Substitutions in an antibody Fv against an Endozoicomonas globin

The starting design was an antibody Fv modelled against a largely helical face of an Endozoicomonas globin, with its heavy chain (HC) making most of the contacts and its light chain (LC) assisting. Every structure and outcome here came from computation, with no binding assay behind it.

Target: METEYTPIFNDSFQRCTGDPDFLDRFYRIFLSSSEEVKAKFSHTDMQLQKKIMLKSLAYMVHANINPASIHKTAINHDKHHLNIAPHFYELWLDSMIQAVEQTDPCFNEKVAQAWRETLQPGINHMIKQYHAS

Starting design: VH: QVQLQESGPGLVKPSETLSLTCSISGVSMSGYFWSWIRQSPGKGLEWIGYISYQGFRIYNPSLKSRLTISVDTSKNQFSLKITSVTAADTAVYYCASLDGDSLSYFDYWGQGTPVTVSS VL: EIVLTQSPATLSVSPGGRASLSCRASQSVDDDLSWYQQKPGQAPRLVIYGASNRATDISPRFSGSRSGTDFNLTISRMQSGDFAVYFCQQGDDLPYTFGQGTKLEIK

Structure prediction before any mutation:
């Protein structure tokens, strides 16, 4: 997907992932968004989970081009594995954008839209796998 | 018939910028992520970073502050710059394709280009 | 970052023999471990990916296996072209890392 959002997302991604607190902010927001979310992570090694999230973001960015890049993750989150229902992805995306807002000194509505547009195809693939499972 | 070929100066002075280009033929850039890897006697094989054809990039943290990887799809090329080089940057530099499905292994490699950092 | 430790550093095998090379990861890398062959003056060449899948045009004499964080590359009926340095590489976590290599030489 080559749009006006592509360079905006790429630059924001570099600014955010360059801040060591970015994923801590994301998880603080995400775990606070729902008691059900909080429960799913109650026994999780959060240092490992932050490493997994960075690679998962890379796969989601690539999913615009090749949905196969996110497919292993989508199976792991479907009804037969982690059972991550579609409404969790709305909470996840909203939490991610709030973390970008708290991290990116260049944040504005166009940056927020760039993150939504870039991550939505990967989210759509995750939801599609959930319903097919 | 997939070919990757590195090009650039083989000798760079300390504190200057190392600059390399990889030319790709026989495969679409959109099918892969594109990576730089270097090899030295002291540190062996070291992954530098990768870039997608759309410009999404991830760098090895050990080099991130000095590193730029760029892509030019009109020329079917991607490039590497490392600023403020020292003798520790002396290595054979390879470009390679990172599998686009798994992002876990390197399919195609260039033949490598030696770069020496020397005053 | 994940450390890959290869053993032995050097392995001597007679032509026609069998080689077994070990790679141990410092933490789980799932099946995201690959093996590369490198001859003097050449780039590495992919041999095994996903712990056990042979790359394109790789002889069935090569096989890979996993037991937890321990990975093995086995080469049966060694031929002259198989004597090289072999590296493992993990692709599970960033930064990607390589083992230090095992030199496979003629006995």
């Amino acid at each position: 997907m080559e749009t006006e959002y592509t360079p905006i997302f790429n630059d924001s991604f570099q600014r955010c992932t360059g801040d060591p607190d970015f994923l801590d902010r994301f998880y603080r927001i995400f775990l606070s968004s729902s008691e059900e979310v909080k429960a799913k992570f109650s026994h999780t090694d959060m240092q490992l989970q932050k490493k997994i999230m960075l690679k998962s973001l890379a796969y989601m960015v690539h999913a615009n081009i090749n949905p196969a890049s996110i497919h292993k993750t989508a199976i792991n989150h479907d009804k037969h594995h982690l059972n991550i229902a579609p409404h969790f992805y709305e909470l996840w995306l909203d939490s991610m954008i709030q973390a970008v807002e708290q991290t990116d000194p260049c944040f504005n509505e166009k940056v927020a839209q760039a993150w939504r547009e870039t991550l939505q195809p990967g989210i759509n693939h995750m939801i599609k796998q959930y319903h097919a499972s | 018939q997939v070919q990757l070929q590195e090009s650039g100066p083989g000798l760079v002075k300390p504190s200057e910028t190392l600059s390399l280009t990889c030319s790709i033929s026989g495969v679409s850039m959109s099918g892969y992520f594109w990576s730089w890897i270097r090899q030295s006697p002291g540190k062996g094989l070291e992954w530098i970073g990768y870039i997608s054809y759309q410009g999404f990039r991830i760098y090895n943290p050990s080099l991130k502050s000095r590193l730029t990887i760029s892509v030019d799809t009109s020329k079917n090329q991607f490039s590497l710059k490392i600023t403020s080089v020292t003798a520790a940057d002396t290595a054979v530099y390879y470009c390679a394709s990172l599998d686009g499905d798994s992002l876990s292994y390197f399919d195609y490699w260039g033949q490598g280009t030696p770069v020496t950092v020397s005053s | 970052e994940i450390v890959l430790t290869q053993s032995p550093a050097t392995l001597s095998v007679s032509p026609g023999g069998r080689a077994s090379l070990s790679c141990r990861a410092s933490q789980s890398v799932d099946d995201d471990l690959s093996w590369y062959q490198q001859k003097p003056g050449q780039a590495p060449r992919l041999v095994i990916y996903g712990a056990s899948n042979r790359a394109t045009d790789i002889s069935p004499r090569f096989s890979g296996s996993r037991s937890g964080t321990d990975f093995n590359l086995t080469i049966s009926r060694m031929q002259s072209g198989d004597f090289a340095v072999y590296f493992c590489q993990q692709g599970d976590d960033l930064p990607y890392t390589f083992g230090q290599g095992t030199k496979l030489e003629i006995k």

With each chain numbered sequentially, HC F56 sat among target F9, F13, A58 and V61, and HC R57 formed a salt bridge with target D11. CDR-H3 lay along target Y59, H62 and N66, while the LC reached target K51, K55 and K72. This was the first working design.

The first variant was HC F56L/S102F, and predicted binding worsened sharply. HC F56 had occupied a hydrophobic patch, and HC S102 had hydrogen-bonded through its backbone to target Y59. The variant could not be placed reliably, so its contacts were unknown. Leucine may have underfilled the patch, or phenylalanine may have crowded CDR-H3.

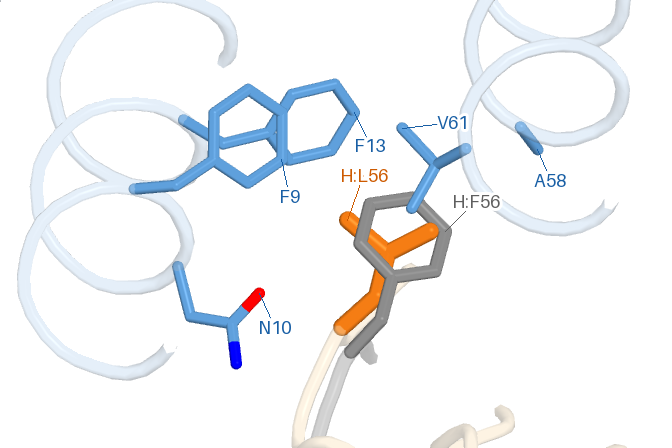
HC F56L beside target F9, F13, A58 and V61, with the old side chain gray, the new one orange and target residues blue. Each close-up shows one of several predicted models, with close polar atoms joined by dashes; some don't hold up in repeat predictions, and the text doesn't count them.

HC G55H/LC D93N probably left the Fv binding less tightly. HC H55 kept the backbone hydrogen bond to target N10, but LC N93 only grazed target K51, against which the aspartate had rested. The HC R57 salt bridge also disappeared. Weaker charge pairing may have outweighed new contacts from HC L103 and S104.

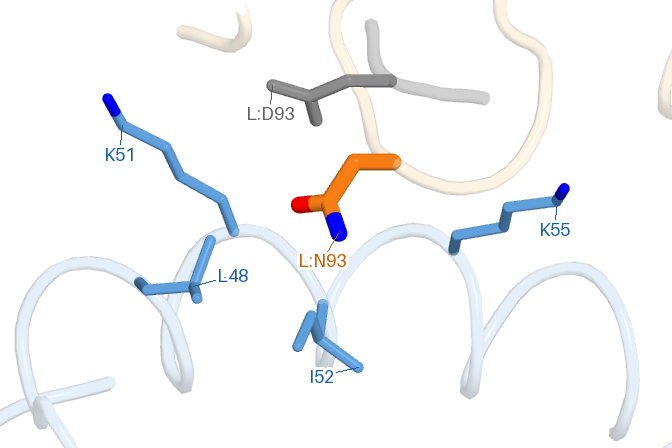
LC D93N near target L48, K51, I52 and K55.

After HC Y53H/F56L, the Fv likely bound far more loosely. HC Y53 had leaned on target I65, and no dependable pose emerged to show what replaced that contact. This second setback involving F56L cast suspicion on losing the phenyl ring, although neither variant isolated it.

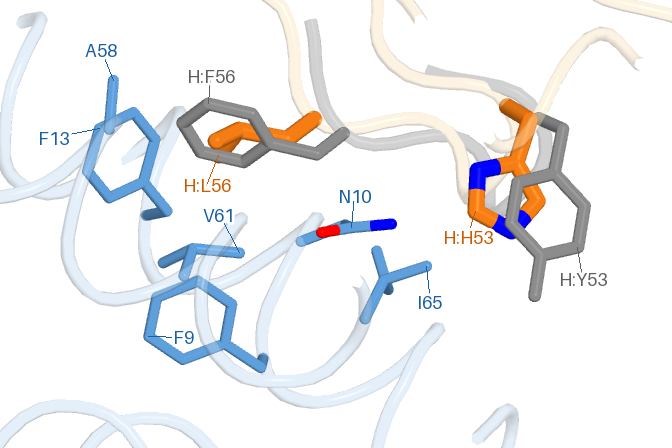
HC Y53H/F56L with target F9, F13, A58, V61 and I65.

LC G91N/Y96F gave a looser predicted binder than the working design. The backbone hydrogen bond at LC 91 moved from target K55 to Y59, and LC 96 lost its faint contact with K55. HC Q54 also left target I65, and LC D93 left target K51. Adding a side chain at the glycine may have shifted the fit, though the lost tyrosine hydroxyl could also have mattered.

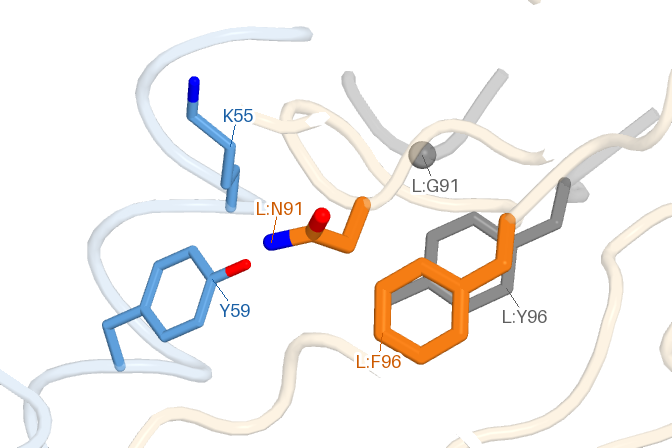
LC G91N/Y96F near target K55 and Y59.

The complex with HC S102I/LC G91H was likely much looser than with the working design. Both original residues had made backbone hydrogen bonds, to target Y59 and K55 respectively. Such close approaches can leave little room for bulk, but without a trustworthy pose, crowding remained a guess.

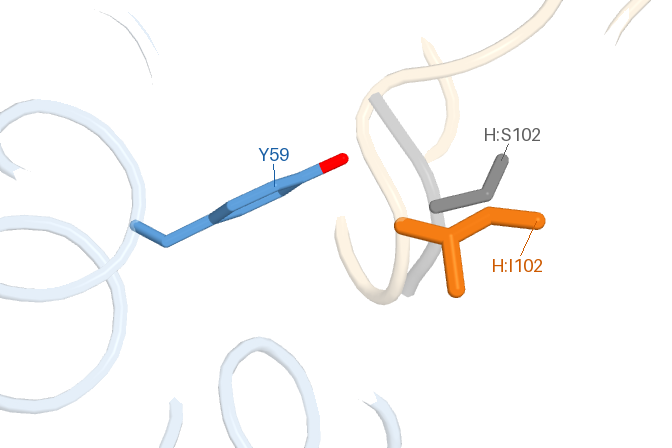
HC S102I beside target Y59.

With HC Q54S/G100M, predicted binding improved. HC S54 gave up the glutamine's contacts with target M1 and I65, kept the backbone bond to N10, touched E2 and hydrogen-bonded to H62. HC S52 also engaged target H62. HC M100 lost the glycine's backbone bond to that histidine but kept the one to target N66 and now lay against it. Either substitution could have supplied the gain, and both entered the working design.

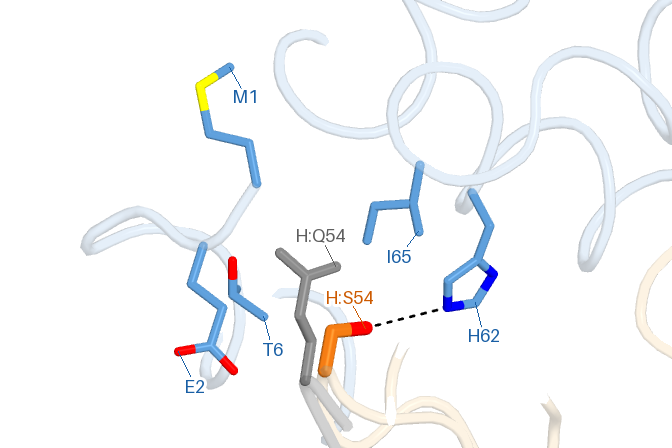
HC Q54S among target M1, E2, T6, H62 and I65.

LC G91S/Y96R probably left the Fv binding far less tightly. Both original residues had met target K55, and the variant found no convincing pose. Arginine may have been repelled by that lysine, or even serine may have been too large in place of the glycine.

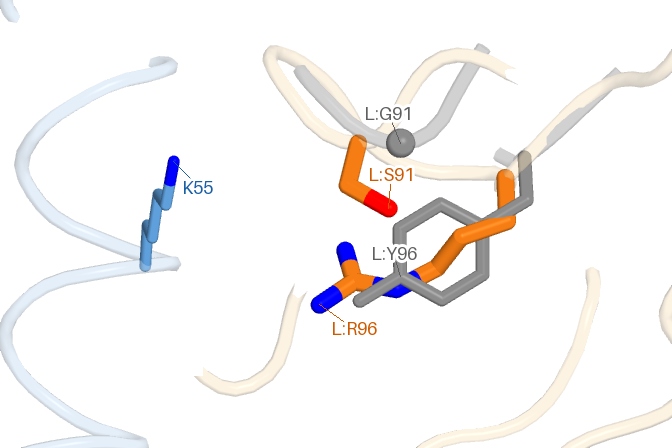
LC G91S/Y96R beside target K55.

After HC Y50S/LC D92A, binding was likely much weaker. HC Y50 had only brushed target A58, and LC D92 target K55, so those contacts hardly explained the loss, and the new pose was uncertain. The tyrosine may have supported neighbouring loops, or the aspartate's charge may have suited the nearby lysines.

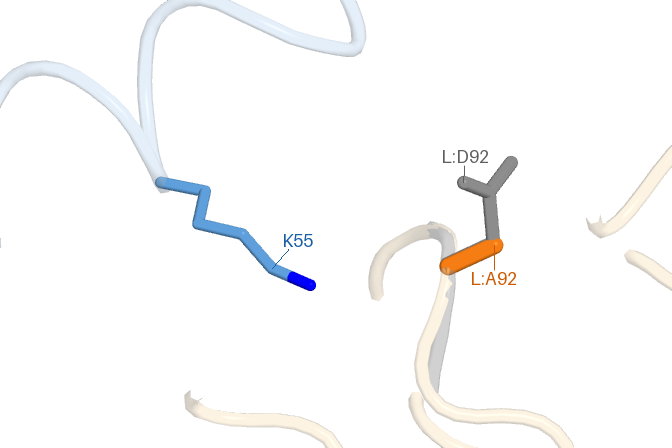
LC D92A near target K55, with the variant laid onto the earlier design's pose.

HC S52R/I58P made a far looser predicted binder than the working design. HC S52 had hydrogen-bonded to target H62, while HC I58 had lightly touched target F13 and L54. No reliable placement was found. Arginine's length and charge may have fitted poorly, or proline may have distorted the strand following HC F56.

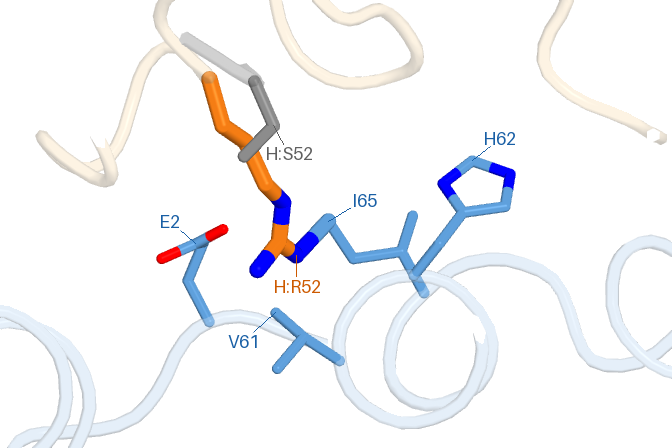
HC S52R near target E2, V61, H62 and I65.

The complex with HC Y53H alone was likely about as tight as before. Histidine kept the contact with target I65 but lost the one with E2, and HC S52 let go of target H62. A smaller ring apparently sufficed, which pointed further toward F56L in the earlier pair, albeit on a different background. The working design kept its tyrosine.

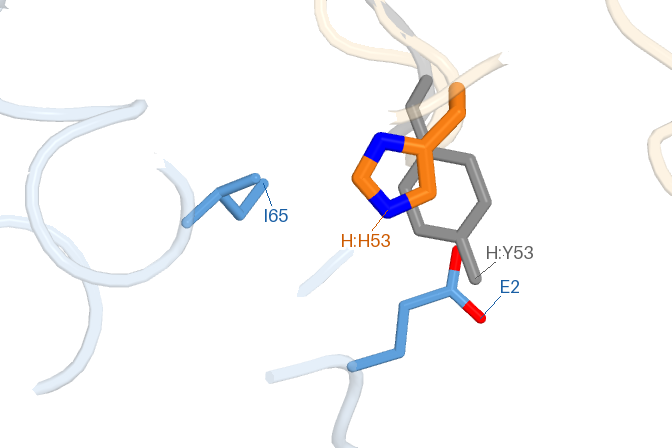
HC Y53H beside target E2 and I65.

With HC S52H/M100G, predicted binding held roughly steady. HC H52 kept the hydrogen bond to target H62 and added contact with V61. HC G100 regained its backbone bond to target H62 but no longer nestled against N66. Both substitutions may have been neutral, or they may have cancelled out, and neither was carried forward.

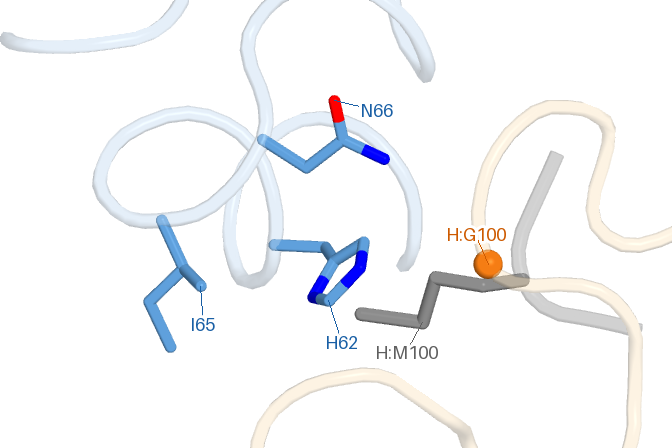
HC M100G near target H62, I65 and N66.

HC Y50W/LC A51T probably left the Fv binding more tightly. Tryptophan only skimmed target A58, as tyrosine had, and neither residue at LC 51 made steady contact with the target. Elsewhere, LC D92 gained a salt bridge to target K51, while HC M100 lost its backbone bond to target N66. The benefit may have been indirect, through a shift of the loops. Both substitutions joined the working design.

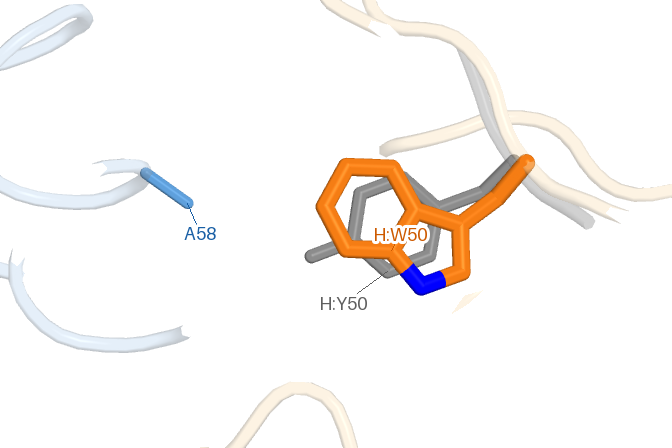
HC Y50W beside target A58.

After HC L103Y/LC G91W, the Fv likely bound far more loosely. HC L103 had rested against target K55 and Y59, and both original residues had made backbone bonds to K55. The variant had no credible pose, perhaps because two large rings overfilled this region.

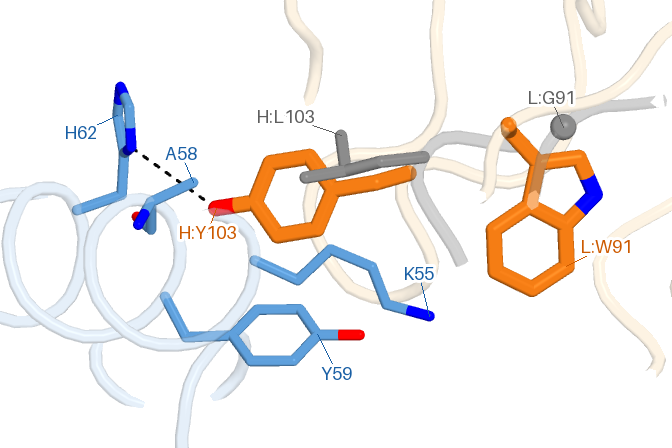
HC L103Y/LC G91W around target K55, A58, Y59 and H62.

The reversion HC S54Q gave a tighter predicted binder and became the working design. Glutamine kept the backbone bond to target N10, traded the hydrogen bond to H62 for one to the V61 backbone, and reached I65. HC S52 lost target H62, but HC S30 bonded to it, HC W50 settled against target A58, and HC F56 added a backbone bond to target N10. The longer side chain apparently suited this background better, suggesting that serine had not been essential to the earlier gain.

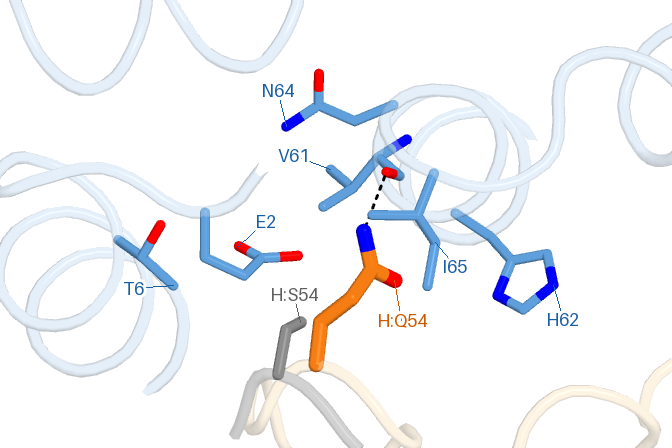
HC S54Q among target E2, T6, V61, H62, N64 and I65.

The best design therefore carried HC Y50W/G100M and LC A51T. It had a confidently modelled interface and was predicted to bind far better than the start, though none of these substitutions was tested alone.

Final design: VH: QVQLQESGPGLVKPSETLSLTCSISGVSMSGYFWSWIRQSPGKGLEWIGWISYQGFRIYNPSLKSRLTISVDTSKNQFSLKITSVTAADTAVYYCASLDMDSLSYFDYWGQGTPVTVSS VL: EIVLTQSPATLSVSPGGRASLSCRASQSVDDDLSWYQQKPGQAPRLVIYGTSNRATDISPRFSGSRSGTDFNLTISRMQSGDFAVYFCQQGDDLPYTFGQGTKLEIK

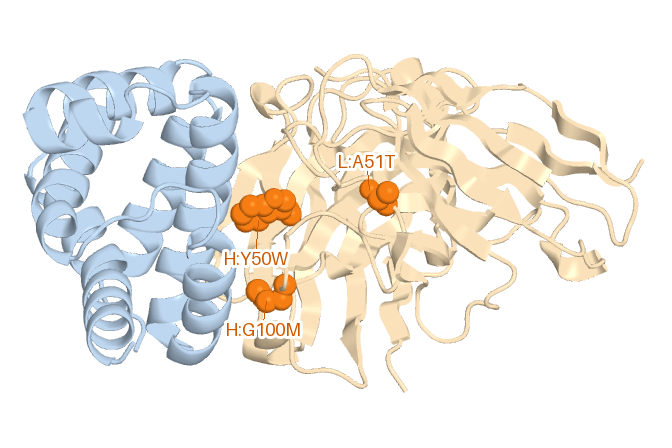
The whole final complex, with the target pale blue, the binder pale orange and side chains that differ from the start as orange spheres.

For this target, the predictions favored hydrophobic cover of its F9, F13, L54, A58 and V61, supplied by phenylalanine at HC 56 with help from HC F33, W50 and I58 and LC L94. Target I65 suited a ring at HC 53, either tyrosine or histidine, and glutamine's reach from HC 54. The modelled interface also paired charges: HC R57 with target D11, LC D92 with target K51, and LC D32 with target K55. Around target K55 and Y59, the predictions favored keeping LC G91, HC S102 and HC L103, whose backbones hydrogen-bonded there. They argued against adding bulk at those positions, shrinking HC F56 or Y50, removing the acids at LC 92 and 93, or introducing LC Y96R or HC S52R/I58P, although each of those warnings rested on paired substitutions.